A binding site made of small, mostly nonpolar side chains on helices poses a chemical problem: it offers few charges to pair with, so a binder must find its hold among shallow surfaces and exposed backbone. The target here is a Myb/SANT-like domain-containing protein from the BOP clade of grasses, possibly a single domain of it, and the binder is a nanobody. All structures and binding outcomes below come from computation, and none has been measured.

Target sequence: MAVDGGHGGGNHPLRWTSPMSGFMLRRFVELIAGGVKTEKGFKEVHLNQVAKNCSEHFGLSIIGTQVYNHLRKWRARWVKISKLWDISGSLWDDNNYVISLEEENYLGHIKDHPKDVEYLNVPLENYVQMLAIFGSGIATEGMQ

Starting nanobody: EVQLVESGGGLVQAGGSLRLSCVASGINSRMFVIAWYRQPPGNERDWVATIILGLIYYADSVKGRFTVSRDNAKNTLYLQMNSLEPEDTATYYCWDHIKQIWGQGTLVTVSS

Co-folded model of the target and the binder:
């Protein structure tokens, strides 16, 4: 949803810090763990609850649409990670959550895809949370 | 095809203990998000506990009495149930959230 600047809560895009993102994602993980069904995505009531949790914890005025938009950014990161698992020569380090490439393959990949530096040969931020929240979507798409 | 098979159910007196197992077959030990649910006679399935890799979550009604653990080498999830009460009587199911599949269930009966 675009913010048009006339909206009291939407005039300044919320800046999500790493602690804020982690906190938000953990609240969604708790919903998943408790059995919230997500076959059609999270409902507005879930987004508003997470927004309330974030607002109370950080002393901010965060609303459901801001949570929704930020969650979509993390979904996009998960999609990227899922694609990088399939590139030739990649290896998965299940202890440190690293998609690794040998130096020659890494440099070749980054030459063509410079934005992938944040996903390769580094620990993936919030991997467990993303797996819990988004992992079933990959399975339902017939990726196996 | 992934299949989940629960075992370890049975009859136990109140105050007793049981350990349930859920074994995944047909696929490797990547049970990333697995849960225990239970269905009391004549009721809907209730959430019991979930393990997400190394993170464990419990329903309030079982917190402190039930413990979830996992053996990745055996593709097995465990539910250790202590201080059992008659209200814990139910068919217990494991659920793989990623694969969206249920096990067949194992019956636990707690007598007073």
């Amino acid at each position: 949803m675009a913010v048009d600047g006339g909206h009291g809560g939407g005039n300044h895009p919320l800046r999500w810090t790493s602690p804020m993102s982690g906190f938000m994602l953990r609240r969604f993980v708790e919903l998943i763990a408790g059995g919230v069904k997500t076959e059609k995505g999270f409902k507005e009531v879930h987004l508003n609850q997470v927004a309330k949790n974030c607002s109370e914890h950080f002393g901010l005025s965060i609303i459901g649409t801001q949570v929704y938009n930020h969650l979509r950014k993390w979904r996009a990161r998960w999609v990227k990670i899922s694609k990088l698992w399939d590139i030739s020569g990649s290896l998965w380090d299940d202890n440190n959550y690293v998609i690794s490439l040998e130096e020659e393959n890494y440099l070749g990949h980054i030459k063509d895809h410079p934005k992938d530096v944040e996903y390769l040969n580094v620990p993936l931020e919030n991997y467990v949370q993303m797996l819990a929240i988004f992992g079933s979507g990959i399975a339902t798409e017939g990726m196996q | 095809e992934v299949q989940l098979v629960e075992s370890g159910g049975g009859l136990v007196q109140a105050g007793g203990s049981l350990r349930l197992s859920c074994v995944a077959s047909g696929i490797n030990s990547r049970m990333f998000v697995i849960a225990w649910y239970r269905q009391p006679p004549g009721n809907e399935r209730d959430w019991v506990a979930t393990i997400i890799l190394g993170l464990i979550y419990y329903a309030d009604s079982v917190k402190g009495r039930f413990t979830v653990s996992r053996d990745n080498a055996k593709n097995t999830l465990y539910l250790q149930m202590n201080s059992l009460e008659p209200e814990d009587t139910a068919t217990y199911y494991c659920w793989d959230h990623i694969k969206q599949i249920w096990g067949q269930g194992t019956l636990v009966t707690v007598s007073s």

Residues are numbered sequentially along each chain, without an antibody numbering scheme. The starting design meets two helical stretches of the target, Val29 to Gly34 and Val128 to Ser136, along with Asp94 in a loop and Tyr97 in a strand. Binder Trp47, in the framework, lies against target Ala33 and Gly34 and hydrogen-bonds to the Ala33 backbone. Each trial mutates the binder and is compared with the parent, the best design up to that point.

## Trial 1: Positions 50 and 57

Mutating Thr50 to Val and Tyr57 to Phe, both in CDR2, gives a far poorer predicted binder. In the parent, Thr50 touches target Ala33 and hydrogen-bonds to its backbone, while Tyr57 covers target Val29, Glu30 and Ala33. The variant has no reliable pose. Each mutation removes a hydroxyl with little change in shape, so lost hydrogen bonding is a plausible cause, although the two effects cannot be separated.

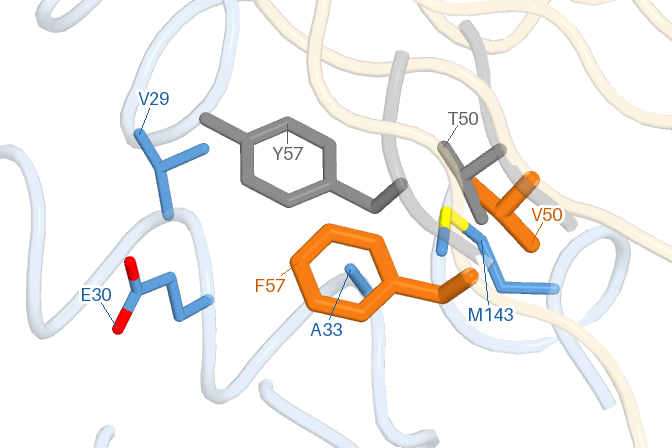
Thr50 to Val and Tyr57 to Phe near target Val29, Glu30 and Ala33, with old side chains gray, new ones orange and target residues blue. In every panel, a dashed line is a polar contact in that particular model; the text follows the consensus of the predictions, so the two can differ.

## Trial 2: Position 50

Thr50 to Arg is predicted to destabilize the complex severely. The model can no longer place the binder with confidence. A long, charged side chain probably cannot fit where the compact threonine meets the backbone of target Ala33.

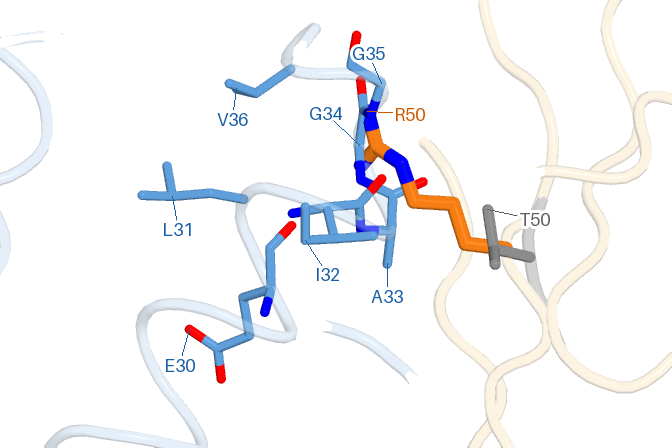
Thr50 to Arg, overlaid on the parent's pose, near target Ile32, Ala33 and Gly34.

## Trial 3: Position 50

With Thr50 to Ala, the predicted effect is strongly negative. No dependable pose emerges, though alanine is too small to crowd target Ala33. This suggests that threonine makes a contribution of its own, through its hydrogen bond, its close packing or both.

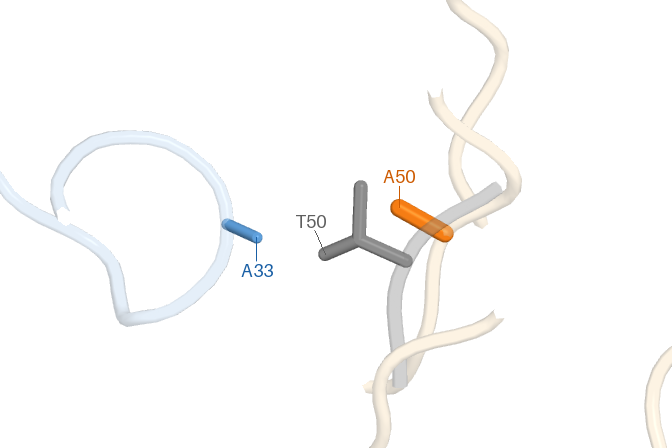
Thr50 to Ala beside target Ala33.

## Trial 4: CDR2 and CDR3

Ile52 to Phe in CDR2, combined with His97 to Tyr, Ile98 to Glu and Lys99 to Leu in CDR3, ranks far worse. In the parent, Ile52 rests on target Ala132, His97 on Ile32, and Ile98 on Gly135 and Ser136, while Lys99 has no lasting contact. The variant's placement is uncertain. Larger rings may crowd the helices, and glutamate has no evident charge partner, but no one mutation can be blamed.

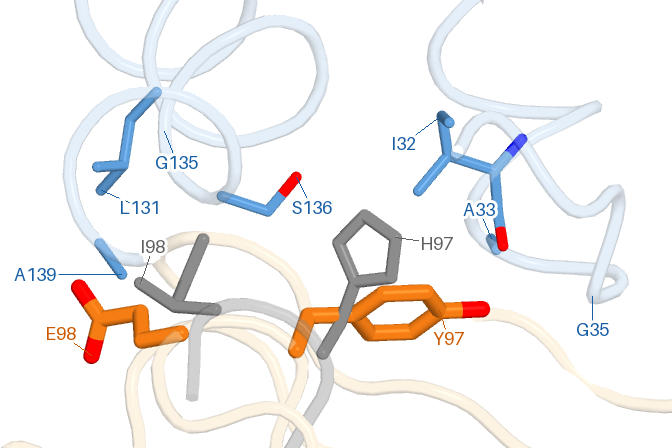
His97 to Tyr and Ile98 to Glu, overlaid on the parent's pose, near target Ile32, Gly135 and Ser136.

## Trial 5: Position 98

Ile98 to Ser makes the nanobody much less likely to bind, by the model. Isoleucine covers target Gly135 and Ser136, and with serine the pose is unresolved. Glycine leaves a hollow on a helix surface, which a bulky nonpolar side chain can presumably fill and a short polar one cannot.

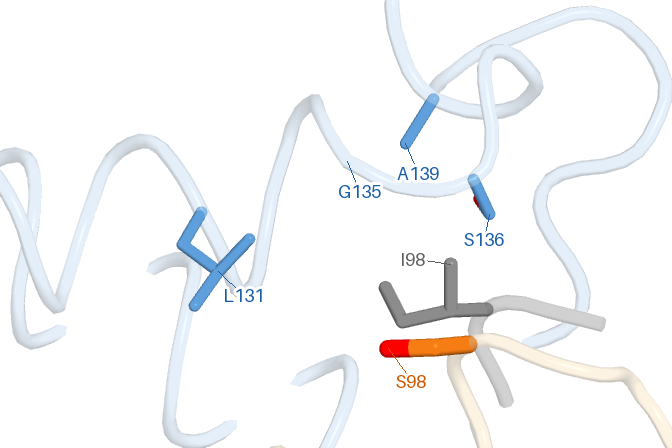
Ile98 to Ser near target Leu131, Gly135 and Ser136.

## Trial 6: Positions 30, 50, 55 and 99

Arg30 to Val in CDR1, together with Thr50 to Ile, Leu55 to Pro and Lys99 to Arg, has a large negative predicted effect. The new side chains can form neither Arg30's salt bridge to target Asp94 nor Thr50's hydrogen bond to Ala33, and the model finds no convincing arrangement. Leu55, in CDR2, only grazes target Val128 in the parent, but proline could reshape the loop. The result fits the earlier sensitivity of position 50 without isolating it.

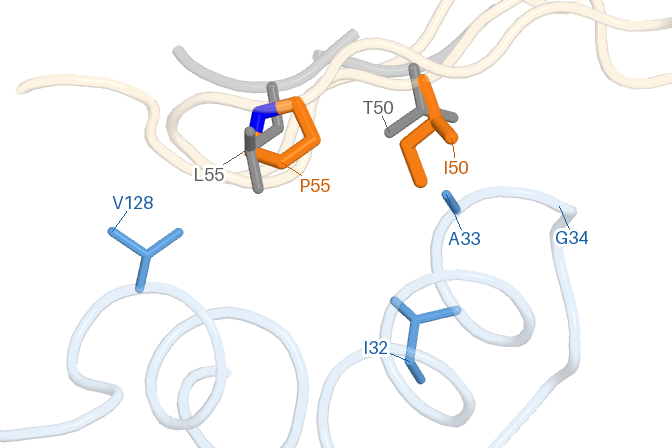
Thr50 to Ile and Leu55 to Pro, overlaid on the parent's pose, near target Ala33 and Val128.

## Trial 7: Position 33

Val33 to Thr, in CDR1, yields a much poorer predicted binder. The parent's valine sits against target Ala132, whereas the variant cannot be positioned reliably. Threonine has nearly the same shape, so the likely cost is a hydroxyl placed against a nonpolar surface.

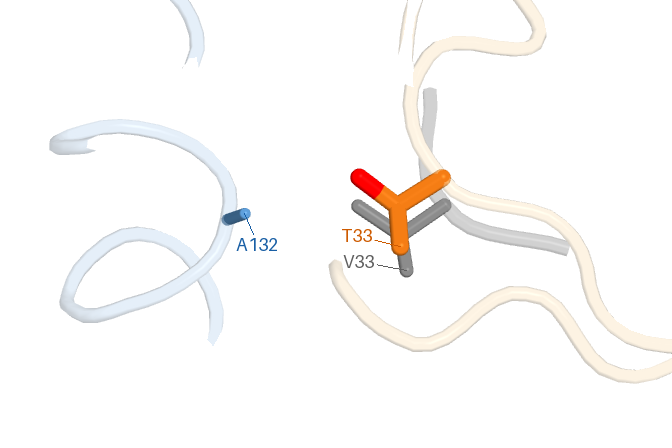
Val33 to Thr beside target Ala132.

## Trial 8: CDR1 and CDR2

The combination of Phe32 to Tyr, Val33 to Trp, Thr50 to Leu and Ile52 to Pro is predicted to destabilize the complex greatly. In the parent, Phe32 contacts target Leu131, Val33 and Ile52 share Ala132, and Thr50 holds Ala33. The variant has no trustworthy pose. Crowding by tryptophan, backbone strain from proline and the missing threonine hydroxyl are all possible causes.

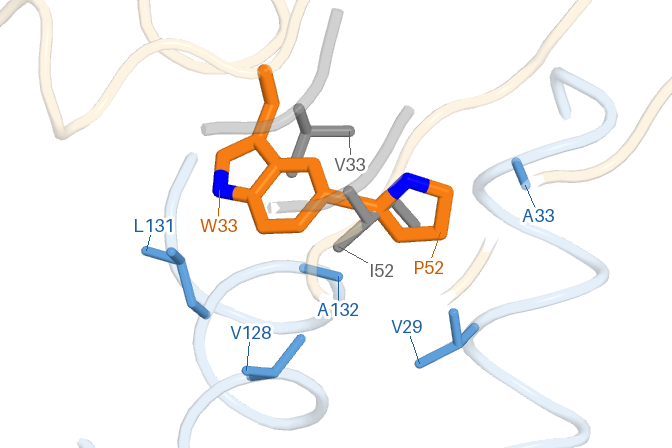
Val33 to Trp and Ile52 to Pro, overlaid on the parent's pose, near target Leu131 and Ala132.

## Trial 9: Positions 31 and 56

Met31 to Leu in CDR1 and Ile56 to Leu in CDR2 leave the ranking essentially unchanged. Neither position touches the target consistently before or after, which may be why these conservative exchanges are tolerated. The parent is kept.

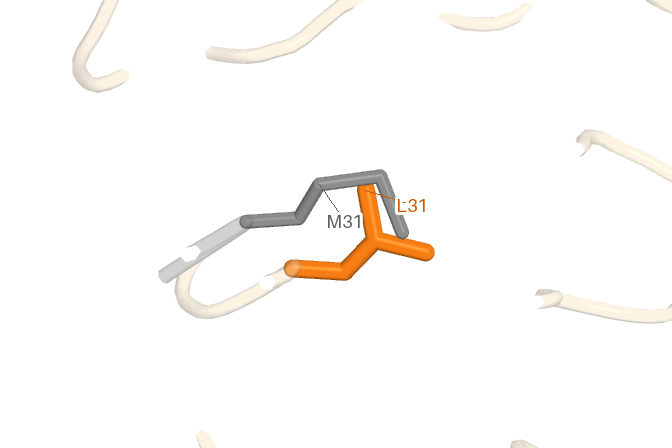
Met31 to Leu, with no target residue close enough to show.

## Trial 10: Positions 32, 53, 98 and 99

A variant carrying Phe32 to Leu, Leu53 to Met, Ile98 to Thr and Lys99 to Phe ranks worse. In the parent, Phe32 meets target Leu131, and Leu53 of CDR2 spans Tyr97, Val128 and Leu131. The new pose is too uncertain for contacts to be assigned. Threonine at 98 echoes the polar substitution of trial 5, but the other mutations may also contribute.

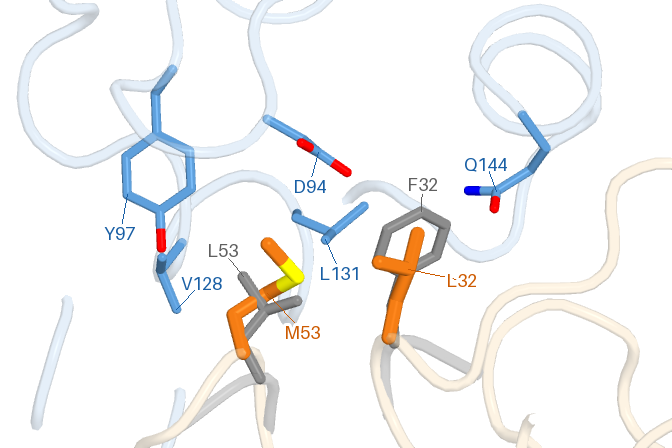
Leu53 to Met and Phe32 to Leu near target Tyr97, Val128 and Leu131.

## Trial 11: Positions 30, 52, 57 and 99

With Arg30 to Val, Ile52 to Val, Tyr57 to Thr and Lys99 to Glu, the model judges binding less likely. The mutations remove the charge that pairs with target Asp94 and shrink the side chains over Ala132 and over Val29, Glu30 and Ala33. No firm pose results, perhaps because several contacts weaken together.

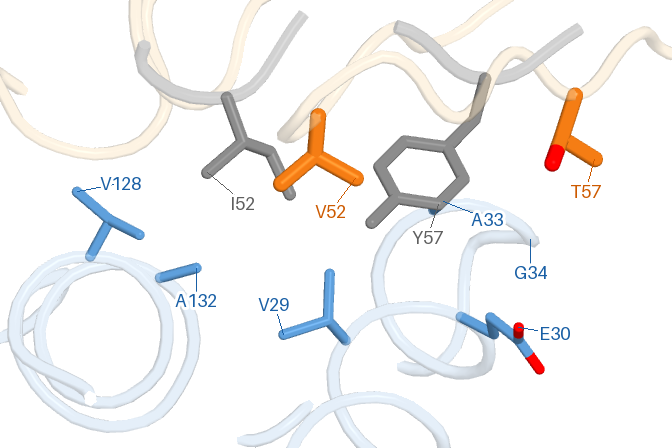
Ile52 to Val and Tyr57 to Thr near target Val29, Glu30, Ala33 and Ala132.

## Trial 12: Positions 30 and 57

Arg30 to Trp with Tyr57 to Leu ranks far below the parent. Tryptophan cannot form a salt bridge with target Asp94, and leucine lacks the flat ring that covers Val29, Glu30 and Ala33. Either loss could explain why the binder has no well-defined placement.

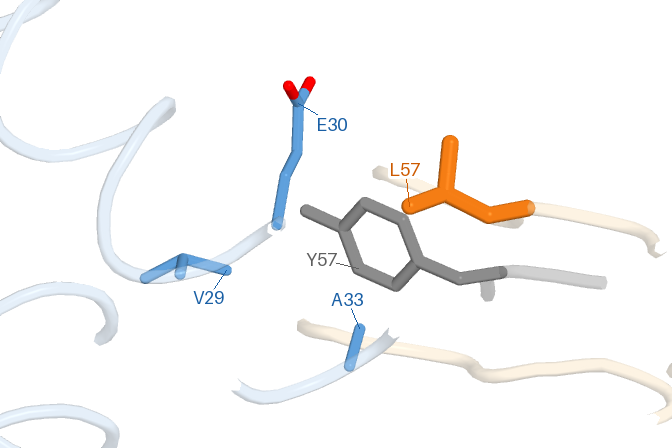
Tyr57 to Leu near target Val29, Glu30 and Ala33.

## Trial 13: Position 53

Leu53 to Val is predicted to stabilize the complex. Valine keeps the contacts with target Tyr97 and Val128 but no longer reaches Leu131. CDR1 also adjusts: Arg30 trades its salt bridge for packing against target Trp85 and Trp92, and binder Ser29 hydrogen-bonds to Asp94. Phe32 and Val33 lose their packing on target Leu131 and Ala132, respectively. The shorter side chain may let the loops settle more comfortably, though these mixed changes do not establish a cause. This variant becomes the parent.

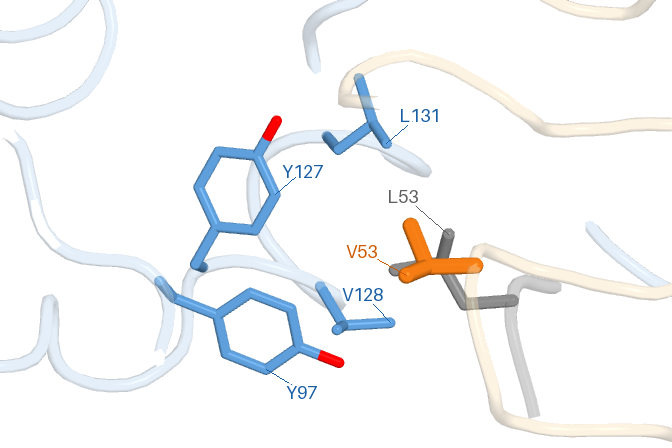
Leu53 to Val near target Tyr97, Val128 and Leu131.

## Trial 14: Positions 28, 32, 54 and 99

For Asn28 to Gly, Phe32 to Leu, Gly54 to Asn and Lys99 to Arg together, the predicted effect is positive. Leu32 packs against target Leu131, which the parent's phenylalanine only brushes. Position 54, in CDR2, loses a marginal contact with target Tyr97, and positions 28 (CDR1) and 99 remain without steady partners. Arg30 returns from the tryptophans to its salt bridge with Asp94, the Ser29 hydrogen bond disappears, and binder Gln100 gains contact with target Ser136. A better fit of leucine is plausible, but the credit belongs to the set, and all four mutations carry forward.

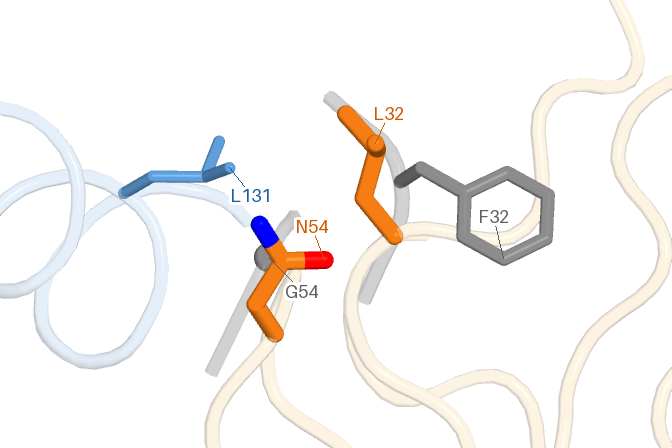
Phe32 to Leu and Gly54 to Asn, shown with target Leu131.

## Trial 15: Position 57

Tyr57 to Asp produces a far poorer predicted binder. In the current parent the ring lies on target Val29 and Ala33, and with aspartate the pose becomes unreliable. A short, charged side chain probably leaves that nonpolar patch uncovered and may be repelled by nearby target Glu30.

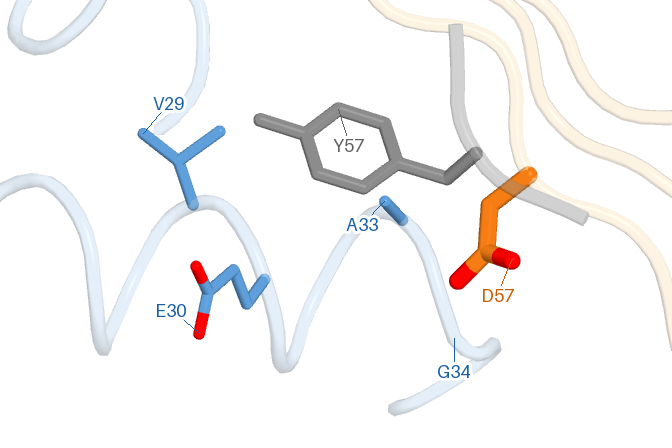
Tyr57 to Asp near target Val29, Glu30 and Ala33.

## Trial 16: Positions 30, 52, 57 and 98

The variant with Arg30 to Thr, Ile52 to Leu, Tyr57 to Phe and Ile98 to Leu ranks much worse. Thr30 loses the salt bridge to target Asp94, and Leu52 keeps Ala132 but gives up Ala33. Phe57 still covers target Val29 and Ala33 and adds Glu30, while Leu98 retains the parent's contacts with Leu131 and Gly135. The lost salt bridge is a candidate cause, although trial 13 improves without it, and subtler changes of shape may matter too.

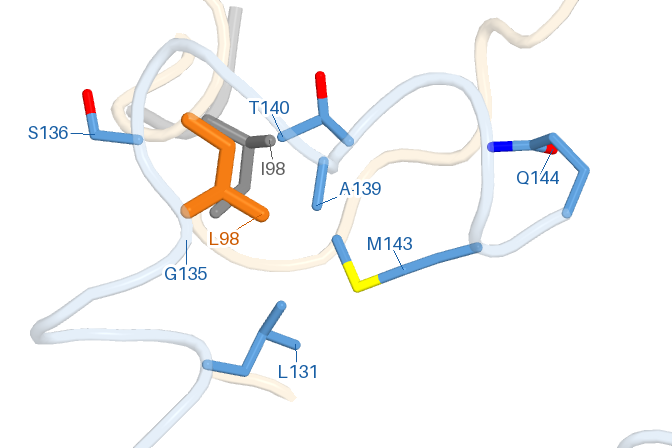
Ile98 to Leu near target Leu131, Gly135 and Ser136.

## Trial 17: Positions 34 and 56

Ile34 to Met in CDR1 with Ile56 to Leu gives a better predicted binder. Neither position holds a contact with the target before or after, so the contacts do not explain the gain. Ile56 to Leu also appears in the neutral trial 9, but with a different partner and parent, so Met34 cannot be credited alone. Both mutations are kept.

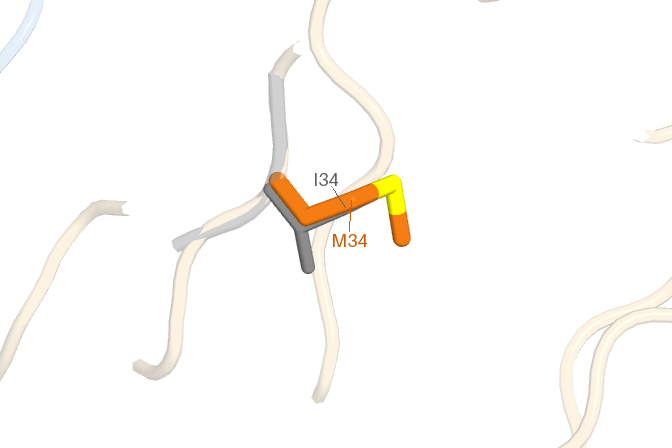
Ile34 to Met, with no target residue within drawing range.

## The resulting design

The best design is that of trial 17, which ranks far better than the start and has a confidently predicted interface. It carries Asn28 to Gly, Phe32 to Leu, Ile34 to Met, Leu53 to Val, Gly54 to Asn, Ile56 to Leu and Lys99 to Arg.

Final nanobody: EVQLVESGGGLVQAGGSLRLSCVASGIGSRMLVMAWYRQPPGNERDWVATIIVNLLYYADSVKGRFTVSRDNAKNTLYLQMNSLEPEDTATYYCWDHIRQIWGQGTLVTVSS

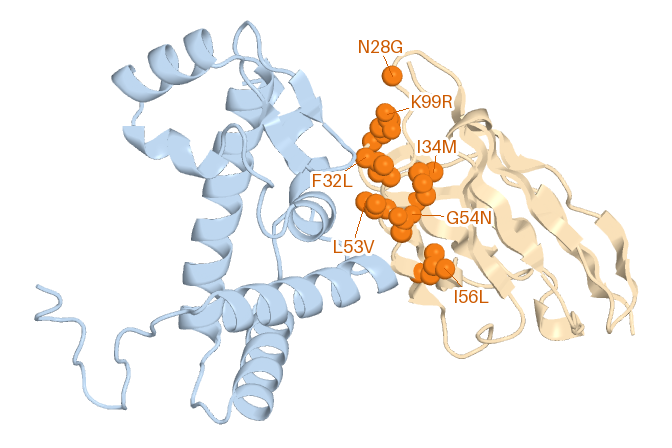
The final complex, with the target pale blue, the binder pale orange and side chains that differ from the start as orange spheres.

## What the target asks of a binder

Around target Ala33, the predictions favor binder Trp47 and Thr50 hydrogen-bonding to the backbone, with the ring of Tyr57 packed alongside. Every variant that replaces Thr50 or Tyr57 ranks worse, while Trp47 is untested.

Along the other helix, they favor aliphatic side chains of moderate size: binder Leu32 and Val33 on target Leu131, Ile52 on Ala132, Val53 on Val128, and Ile98 on Leu131 and Gly135. Binder His97 links the two helices, touching target Ile32 and hydrogen-bonding to the Ala132 backbone, and Gln100 rests on Ser136. Arg30 pairs with target Asp94 and appears worth keeping, though it is replaced only in combination with other mutations.

The predictions most clearly disfavor giving up threonine at binder position 50, placing small polar residues at 33 or 98, and putting an acidic residue at 57.